# Varying a minibinder against a DUF1653 domain-containing protein

The target is a DUF1653 domain-containing protein from Betaproteobacteria.

Target sequence: MRYKDGIDLNPQARAGAIPPGPRHLQRPSMTESEALAIASHRHYKGGLYLYLGTARHSETEESMVVYEHLWPHERGLWVRPADMFFGQLPDGAPRFAPLRPAE

Starting binder: SPEDGLVYFFRKADIIKGEQSDFATFRDAIADSLRRNYEAESRENADGSTTFTFRRPGSDERYELTLRPNPKNPRETVLRLRRIQ

A model of the two together, with the target as the first chain:
Amino acid sequence: MRYKDGIDLNPQARAGAIPPGPRHLQRPSMTESEALAIASHRHYKGGLYLYLGTARHSETEESMVVYEHLWPHERGLWVRPADMFFGQLPDGAPRFAPLRPAE
Amino acid sequence: SPEDGLVYFFRKADIIKGEQSDFATFRDAIADSLRRNYEAESRENADGSTTFTFRRPGSDERYELTLRPNPKNPRETVLRLRRIQ
């Protein structure tokens, strides 16, 4: 494991995810409209997410974004390197597009 | 297309205002998200950090997330996330 703190990150996406719980114990998904009411970003594959903050990882010193998956399907907390949250796809489009402009 | 350019713009315009101005706001946002989605507990530590311990309902895998203001740079939040079970 590249990180000494023992979190099993998805190496393909360089994203940390908490595994889904047993199906019968998962909370019902939000509707898309409910998720849009609080979402900060839309992923290029269509999912809705809430950005929670950016922090520096204590061991690797890498900037990490903490965010919440809202819709579709199972909700949960995610962590990934900031450049993989705020970065662009090869065609220049944002991987996570902001839904509200800066004020 | 440099991968760091977009992160830089968000940090300057949108993210720095909300993320780096208030450790307590970030901590509370994490607490709210964990409360919505997990079985979670929190504790405040003597050094000013907050530790969350959480798991999905029915899972035996537990995780620990610690958020700490950096004493050398109080506008910076430091995290540690690890599986503890």
């Amino acid at each position: 494991m590249r990180y000494k703190d023992g979190i099993d990150l998805n190496p393909q996406a360089r994203a940390g995810a908490i595994p889904p719980g047993p199906r019968h114990l998962q909370r019902p998904s939000m509707t898309e409209s409910e998720a849009l009411a609080i979402a900060s970003h839309r992923h290029y594959k269509g999912g809705l997410y809430l950005y929670l903050g950016t922090a520096r990882h204590s061991e690797t010193e890498e900037s990490m974004v903490v965010y919440e998956h809202l819709w579709p399907h199972e909700r949960g907390l995610w962590v990934r390197p900031a450049d993989m949250f705020f970065g662009q796809l090869p065609d220049g489009a944002p991987r996570f597009a902001p839904l509200r402009p800066a004020e | 297309s440099p991968e760091d350019g977009l992160v830089y713009f968000f940090r300057k315009a949108d993210i720095i205002k909300g993320e780096q101005s208030d450790f307590a706001t970030f901590r509370d946002a994490i607490a709210d998200s964990l409360r919505r989605n997990y079985e979670a507990e929190s504790r405040e530590n003597a050094d000013g950090s907050t530790t969350f311990t959480f798991r999905r309902p029915g899972s035996d895998e537990r995780y620990e997330l610690t958020l700490r203001p950096n004493p050398k740079n109080p506008r910076e939040t430091v995290l540690r996330l690890r599986r503890i079970q």

All structures and binding effects described here come from computation, not experiment.

## 1. Binder positions 33 and 79

With threonine in place of Ser33 and isoleucine in place of Leu79, the variant scores far below the starting design, which is kept. Helical Ser33 hydrogen bonds to target Glu68, while Leu79 lies against target Ala55 and His57 and pairs its backbone with target Arg56 and Ser58. Both replacements branch at the beta carbon and might crowd these sites, but the variant yields no reliable bound structure in which to check.

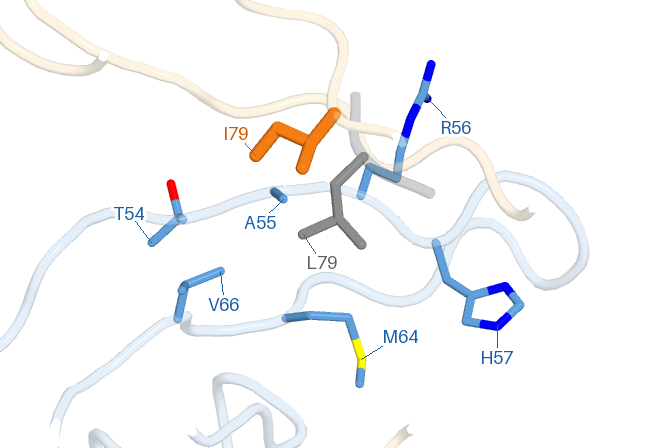
Isoleucine (orange) in place of Leu79 (gray), with target residues including Ala55, Arg56 and His57 in blue. Each close-up shows one of several predicted models, with close polar atoms joined by dashes; the discussion ignores those that don't recur across predictions.

## 2. Binder positions 17 and 21

Proline in place of Lys17 and arginine in place of Ser21 give a variant that is predicted to bind better and becomes the best design so far. Neither original loop residue has a lasting contact with the target. In the shifted pose, Arg21 hydrogen bonds to the backbone of target Leu52, while Pro17 makes no steady contact. Arginine's reach may help, and proline may stiffen the loop, but their contributions cannot be separated.

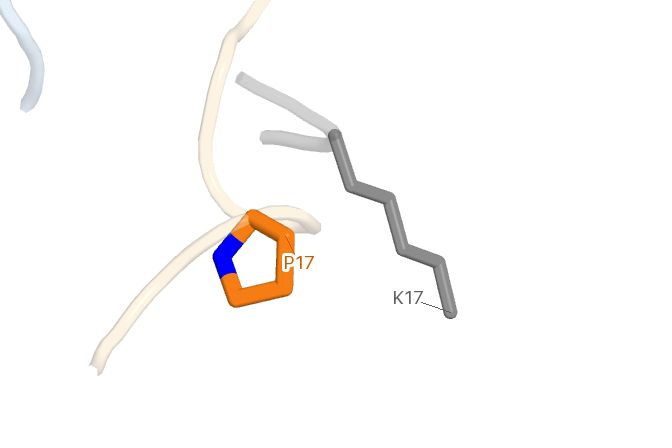
Proline in place of Lys17, with the old binder overlaid on the new pose and no target residue near enough to show.

## 3. Binder positions 42 and 61

Alanine in place of Ser42, together with serine in place of Glu61, scores above the best design so far, and both are carried forward. The pose moves, yet neither the strand position, 42, nor the loop position, 61, engages the target steadily before or after. Direct contacts do not explain the gain.

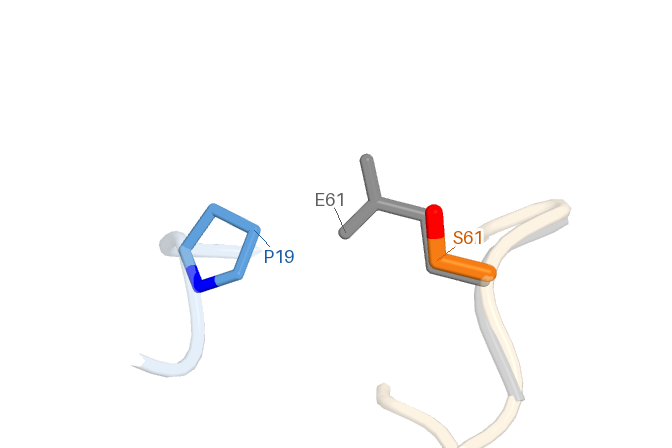
Serine in place of Glu61, shown with target Pro19.

## 4. Binder positions 8 and 78

This variant has phenylalanine in place of Tyr8 and isoleucine in place of Val78. It is predicted to bind worse than the best design so far and is dropped. Phe8 finds target Pro81 and Met84, where tyrosine had no regular partner, and Ile78 rests against target Ser58 as valine did. The added nonpolar contact looks favorable, so the decline may instead reflect the accompanying shift in pose.

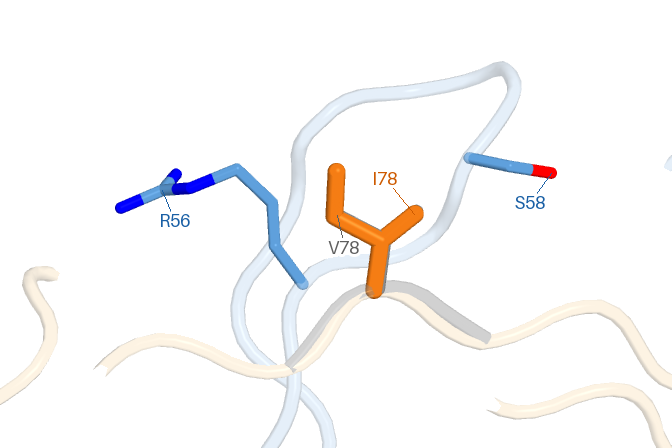
Isoleucine in place of Val78, beside target Arg56 and Ser58.

## 5. Binder positions 8 and 70

Phenylalanine in place of Tyr8, now with aspartate in place of Asn70, scores far below the best design so far and is not kept. Phe8 has no stable contact this time. Asp70 forms a salt bridge with target Arg56, which asparagine only grazed, but binder Glu76 stops packing against that arginine. Binder Arg56 also loses its hydrogen bond to the backbone of target Arg75. The new charge pair may come at the expense of existing interactions, although Phe8, common to this variant and the last, is also suspect.

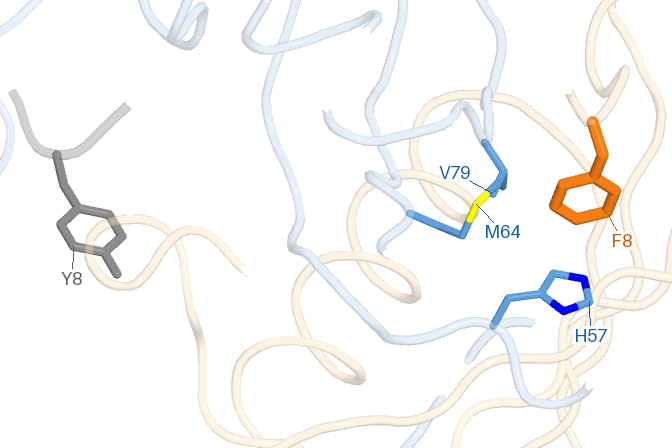
Phenylalanine in place of Tyr8, with the old binder overlaid on the new pose and target His57, Met64 and Val79 drawn.

## 6. Binder positions 12 and 15

Predicted binding is far worse with glutamate in place of Lys12 and aspartate in place of Ile15, so the best design so far stands. Neither loop position holds a target contact in either design, yet the binder adopts a different pose. The added negative charge or the loss of a hydrophobic side chain might reshape the loop; the contacts offer no explanation.

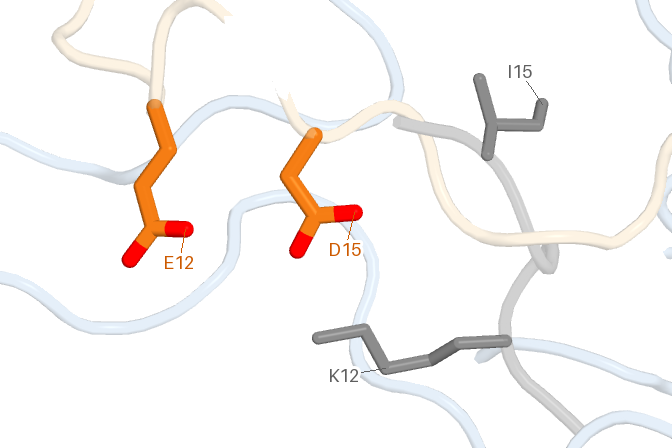
Glutamate in place of Lys12 and aspartate in place of Ile15, with the old binder overlaid on the new pose and no target residue in range.

## 7. Binder positions 37 and 81

Next come lysine in place of Asn37 and isoleucine in place of Leu81. The pair scores far below the best design so far and is discarded. Asn37, on the helix, hydrogen bonds to target Glu68 and Arg75, as suits an amide that can both donate and accept. Lysine gives up Glu68 for a salt bridge with target Glu74 and a bond to the Arg75 backbone. Neighboring binder Tyr38 gains target Leu9 but loses its packing against Gly76 and Leu77, while Ile81 trades target Val79 for Ile7. Disruption around the end of the helix is a plausible cause.

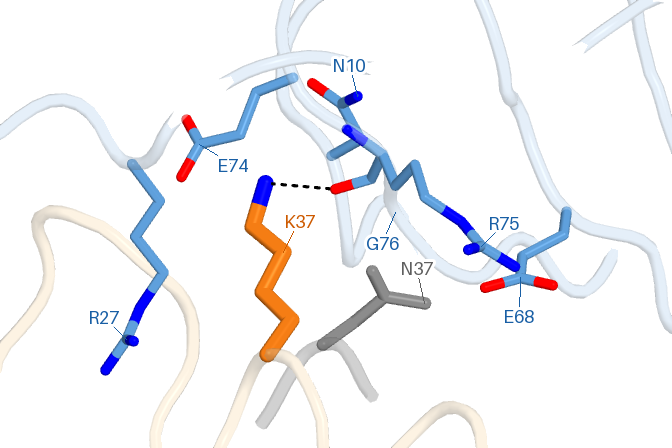
Lysine in place of Asn37, among target residues including Glu68, Glu74 and Arg75.

## 8. Binder positions 54 and 63

A variant with isoleucine in place of Phe54 and histidine in place of Tyr63 is predicted to bind worse than the best design so far, and neither substitution stays. Strand position 54 only brushes target Ile18 with either side chain. Tyr63, however, lies against target Ile18 and Pro19, whereas the smaller histidine just skims target Asp8. Binder Arg56 and Leu81 also lose their respective contacts with the target's Arg75 backbone and Val79. Reduced nonpolar coverage could account for the decline.

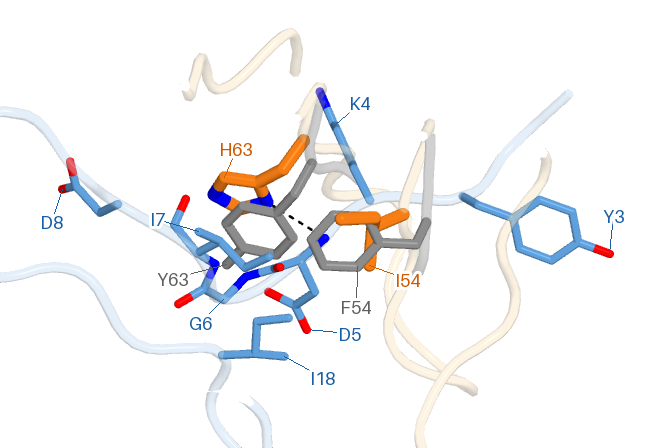
Histidine in place of Tyr63 and isoleucine in place of Phe54, with target residues including Ile7, Asp8 and Ile18.

## 9. Binder positions 30 and 78

Valine in place of Ile30 and isoleucine in place of Val78 together score above the best design so far, and this variant takes over. On the helix, Val30 keeps target Leu52 but no longer reaches Val66. On the strand, Ile78 adds target Arg56 to its contact with Ser58, and binder Leu81 picks up target Ile7. A smaller helix residue may let the strand settle more closely. Ile78 also appeared in the lower-scoring variant 4, so its value may depend on its company.

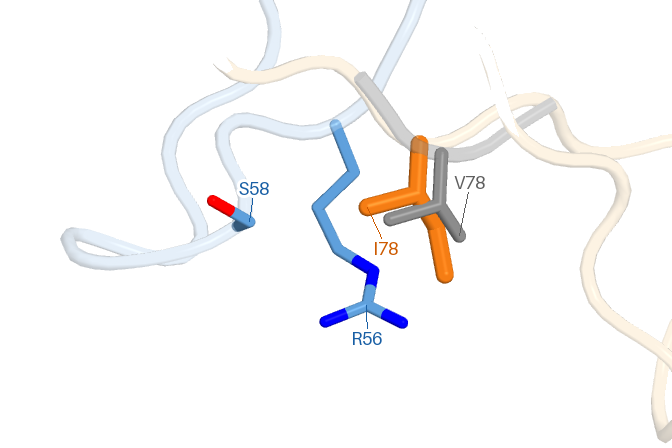
Isoleucine in place of Val78, with target Arg56 and Ser58.

## 10. Binder positions 6 and 13

With glutamate in place of Leu6 and valine in place of Ala13, the variant scores about level with the best design so far, which is retained. Neither loop position contacts the target consistently, before or after, which may explain the tolerance. The pose shifts and binder Leu81 lets go of target Ile7, with no evident net cost.

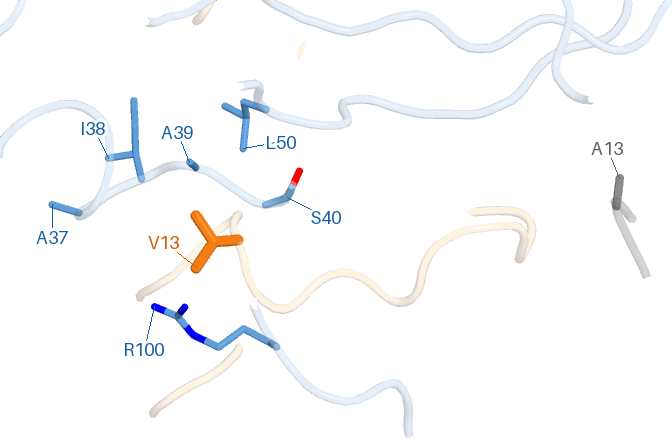
Valine in place of Ala13, with the old binder overlaid on the new pose and target residues including Ile38, Leu50 and Arg100.

## 11. Binder positions 30 and 61

Alanine in place of both Val30 and Ser61 leaves predicted binding essentially unchanged, and the substitutions are not adopted. Ala30 keeps only a glancing contact with target Leu52, and Ala61 makes a similarly faint one with target Asp5. Meanwhile, binder Arg21, Tyr38 and Leu81 gain contacts with target Tyr51, Arg27 and Leu9, respectively. These may offset the thinner packing, and position 30 appears not to need much bulk.

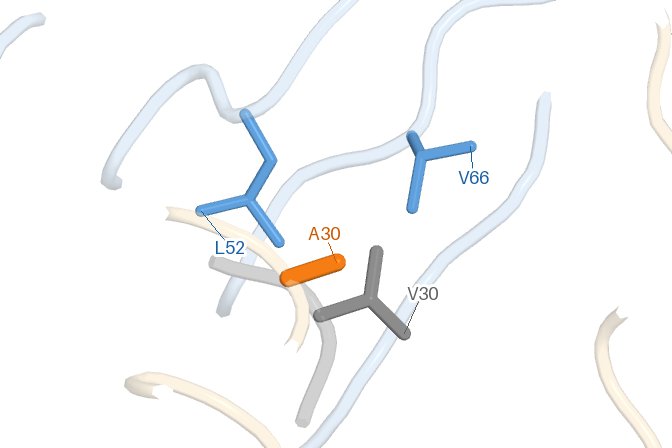
Alanine in place of Val30, near target Leu52 and Val66.

## 12. Binder positions 4 and 29

The combination of tyrosine in place of Asp4 and asparagine in place of Ala29 scores far below the best design so far and is set aside. Loop position 4 remains without a steady partner. Ala29 sits against target Leu52, but asparagine hardly meets it, and binder Arg21 loses its bond to the Leu52 backbone. Binder Leu79 does gain target Met64. A polar side chain with modest helix propensity may suit the leucine patch poorly, though Tyr4 could contribute.

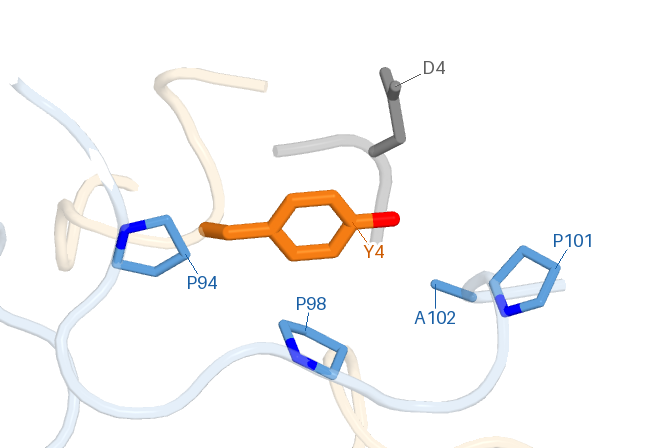
Tyrosine in place of Asp4, with the old binder overlaid on the new pose and target Pro94, Pro98, Pro101 and Ala102.

## 13. Binder positions 29 and 37

Here the binder takes methionine in place of Ala29 and tyrosine in place of Asn37. It is predicted to bind far worse, leaving the best design so far in place. Met29 preserves the contact with target Leu52. Tyr37 still hydrogen bonds to target Arg75 and adds packing against Arg27, but abandons Glu68, while binder Tyr38 loses target Gly76. New contacts from binder Ile16 to target Phe86 and binder Leu79 to target Met64 do not compensate. Both replacements of Asn37 forfeit Glu68, which suggests that bond matters, although extra bulk at position 29 may also hurt.

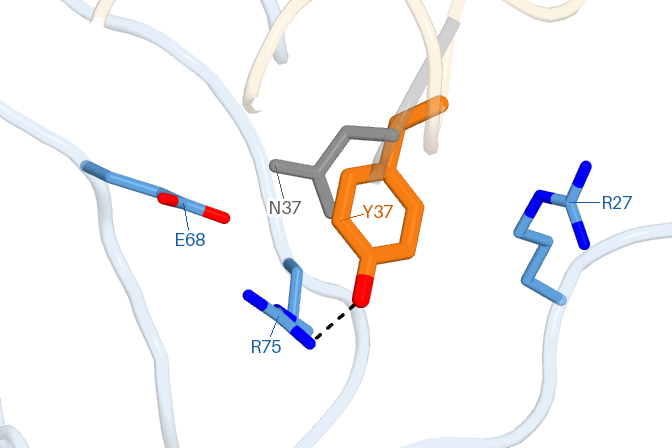
Tyrosine in place of Asn37, with target Arg27, Glu68 and Arg75.

## 14. Binder positions 55 and 81

Glutamine in place of Arg55 and isoleucine in place of Leu81 score on a par with the best design so far, and neither is carried forward. Position 55 has no persistent target contact either way. Ile81 covers target Ile7 and Val79 just as leucine does, a reasonable exchange on a nonpolar patch. This points toward Lys37 as the main problem in variant 7, though the surrounding design has since changed.

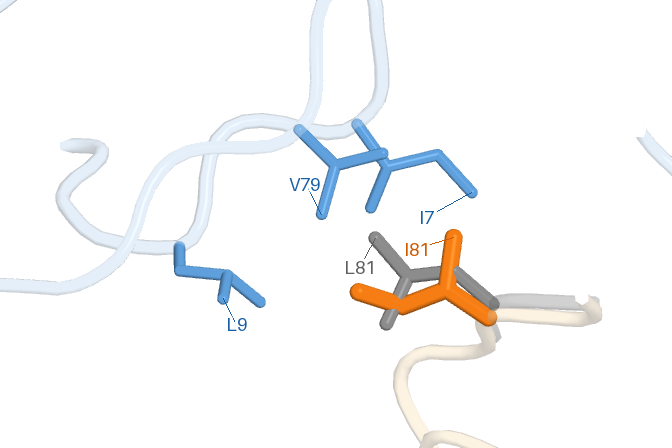
Isoleucine in place of Leu81, with target Ile7, Leu9 and Val79.

## 15. Binder positions 77 and 81

With glutamate in place of Thr77 and valine in place of Leu81, the design is predicted to bind far worse than the best so far and is dropped. Glu77 maintains backbone pairing with target Arg56 but loses threonine's packing against target Ala55. The shorter Val81 retains target Ile7 and loses Val79. With packing weakened at both strand positions and the binder in a different pose, either substitution could be responsible.

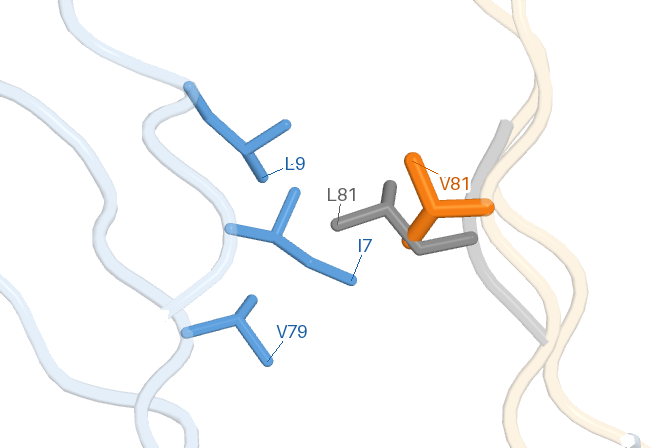
Valine in place of Leu81, with target Ile7, Leu9 and Val79.

## 16. Binder positions 6 and 77

Isoleucine in place of both Leu6 and Thr77 scores far below the best design so far, which stays. Position 6 still has no steady contact. Ile77 preserves both the packing against target Ala55 and the backbone bond to target Arg56, although binder Tyr38 slips off target Gly76. These contacts hardly explain so large a fall. Because position 6 accepted glutamate in variant 10, suspicion falls on position 77, where threonine's small size or hydroxyl may matter.

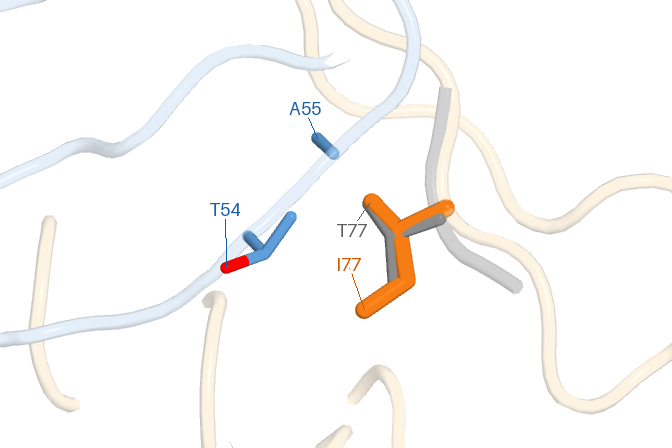
Isoleucine in place of Thr77, beside target Thr54 and Ala55.

## 17. Binder positions 7 and 55

This variant carries glutamine in place of Val7 and glutamate in place of Arg55. It scores below the best design so far and is not retained. Neither position engages the target regularly in either design, but the pose shifts and binder Leu79 loses its packing against target His57. Any effect is probably indirect, perhaps through the charge reversal or a change in the binder's own packing.

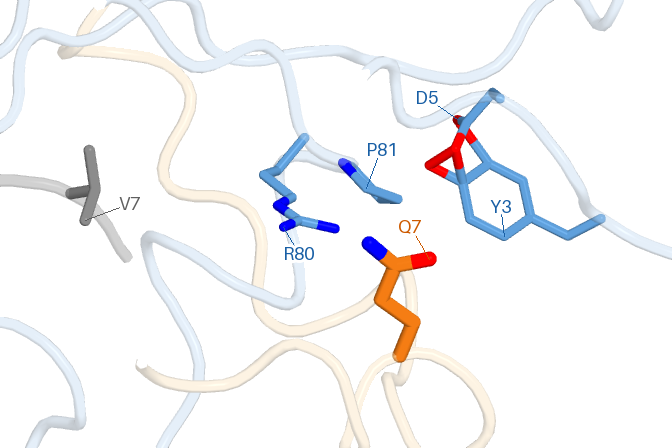
Glutamine in place of Val7, with the old binder overlaid on the new pose and target Tyr3, Asp5, Arg80 and Pro81.

## 18. Binder positions 38 and 76

Phenylalanine in place of Tyr38 and histidine in place of Glu76 are predicted to bind worse as a pair, so the best design so far is unchanged. Tyr38 nestles against target Leu9, Gly76 and Leu77 and hydrogen bonds to the Leu77 backbone. Phenylalanine, lacking the hydroxyl, leaves that site for target Arg27. His76 loses glutamate's salt bridge and packing with target Arg56. Binder Phe54, Arg56 and Pro57 find new contacts, but these apparently cannot make up for the lost polar anchors.

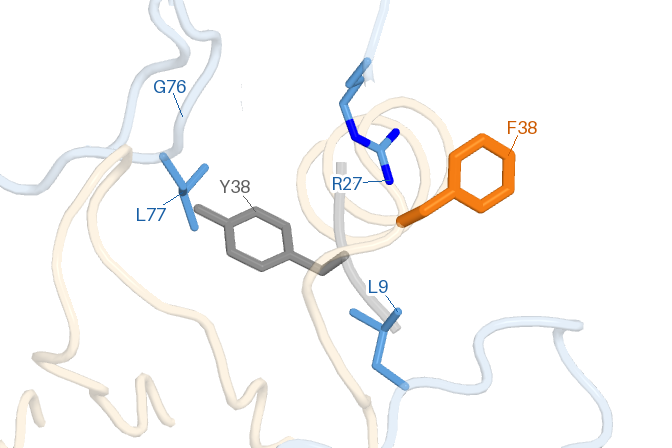
Phenylalanine in place of Tyr38, with target Leu9, Arg27, Gly76 and Leu77.

## 19. Binder positions 5 and 80

Proline in place of Gly5, with lysine in place of Arg80, scores far below the best design so far and is discarded. Position 5 has no lasting target contact, and either basic residue at position 80 only grazes target Ser58. In the shifted pose, binder Ile15 gains target Phe86, while binder Tyr38 and Leu81 lose target Gly76 and Val79, respectively. Proline may forbid a backbone shape that glycine allows, but the local contacts do not settle the cause.

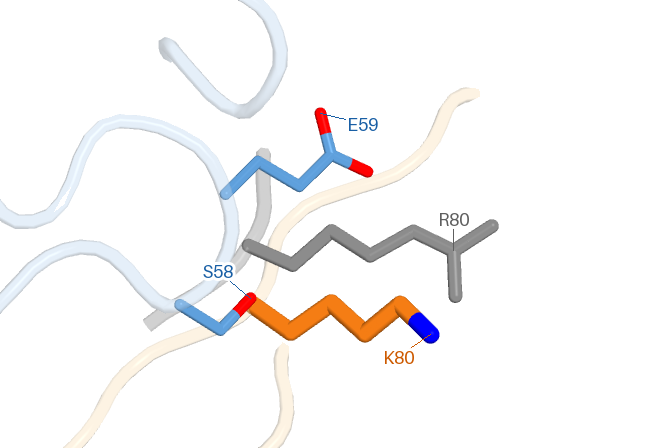
Lysine in place of Arg80, near target Ser58 and Glu59.

## The best design and what the target favors

The overall best is variant 9, which carries Pro17, Arg21, Val30, Ala42, Ser61 and Ile78. It is predicted to bind far better than the starting design, and its interface is modelled with confidence.

Final binder: SPEDGLVYFFRKADIIPGEQRDFATFRDAVADSLRRNYEAEARENADGSTTFTFRRPGSDSRYELTLRPNPKNPRETILRLRRIQ

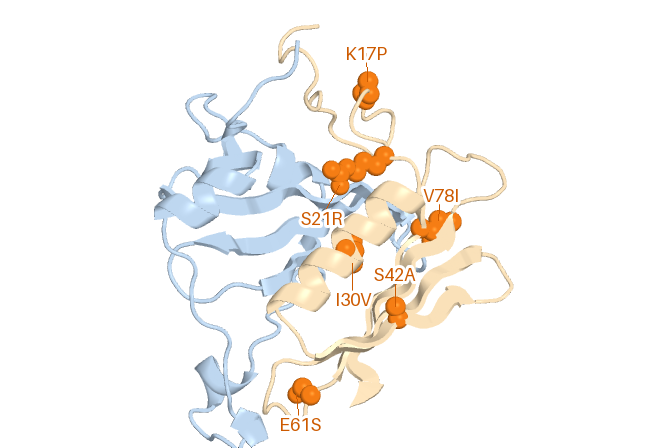
The final complex, with the target in pale blue, the binder in pale orange and side chains that differ from the start as orange spheres.

The predictions favor a binder strand whose backbone pairs with target Arg56 and Ser58 through Thr77 and Leu79. Threonine appears preferred at 77, isoleucine fits at 78, and position 81 accepts leucine or isoleucine against target Ile7 and Val79. Just before the strand, an acidic residue at 76 complements target Arg56.

The binder's helix covers the patch around target Leu52 with aromatic Phe26, which was never varied, and small nonpolar residues at 29 and 30, while nearby Arg21 reaches the Leu52 backbone. Further along, the predictions favor compact hydrogen-bonding residues, Ser33 and Asn37, facing target Glu68, to which binder Arg36 adds a salt bridge. Binder Tyr38 supplies a ring and a hydroxyl at target Leu77, and binder Arg56, also never varied, pairs with target Glu74.

Since substitutions came in pairs, these preferences remain inferences. The predictions argue against larger residues at binder positions 29, 37 and 77, against shortening 81 or removing the Tyr38 hydroxyl, and against new salt bridges that displace existing contacts. They also favor caution in the binder's early loops, where substitutions with no direct target contact can accompany a large fall in predicted binding.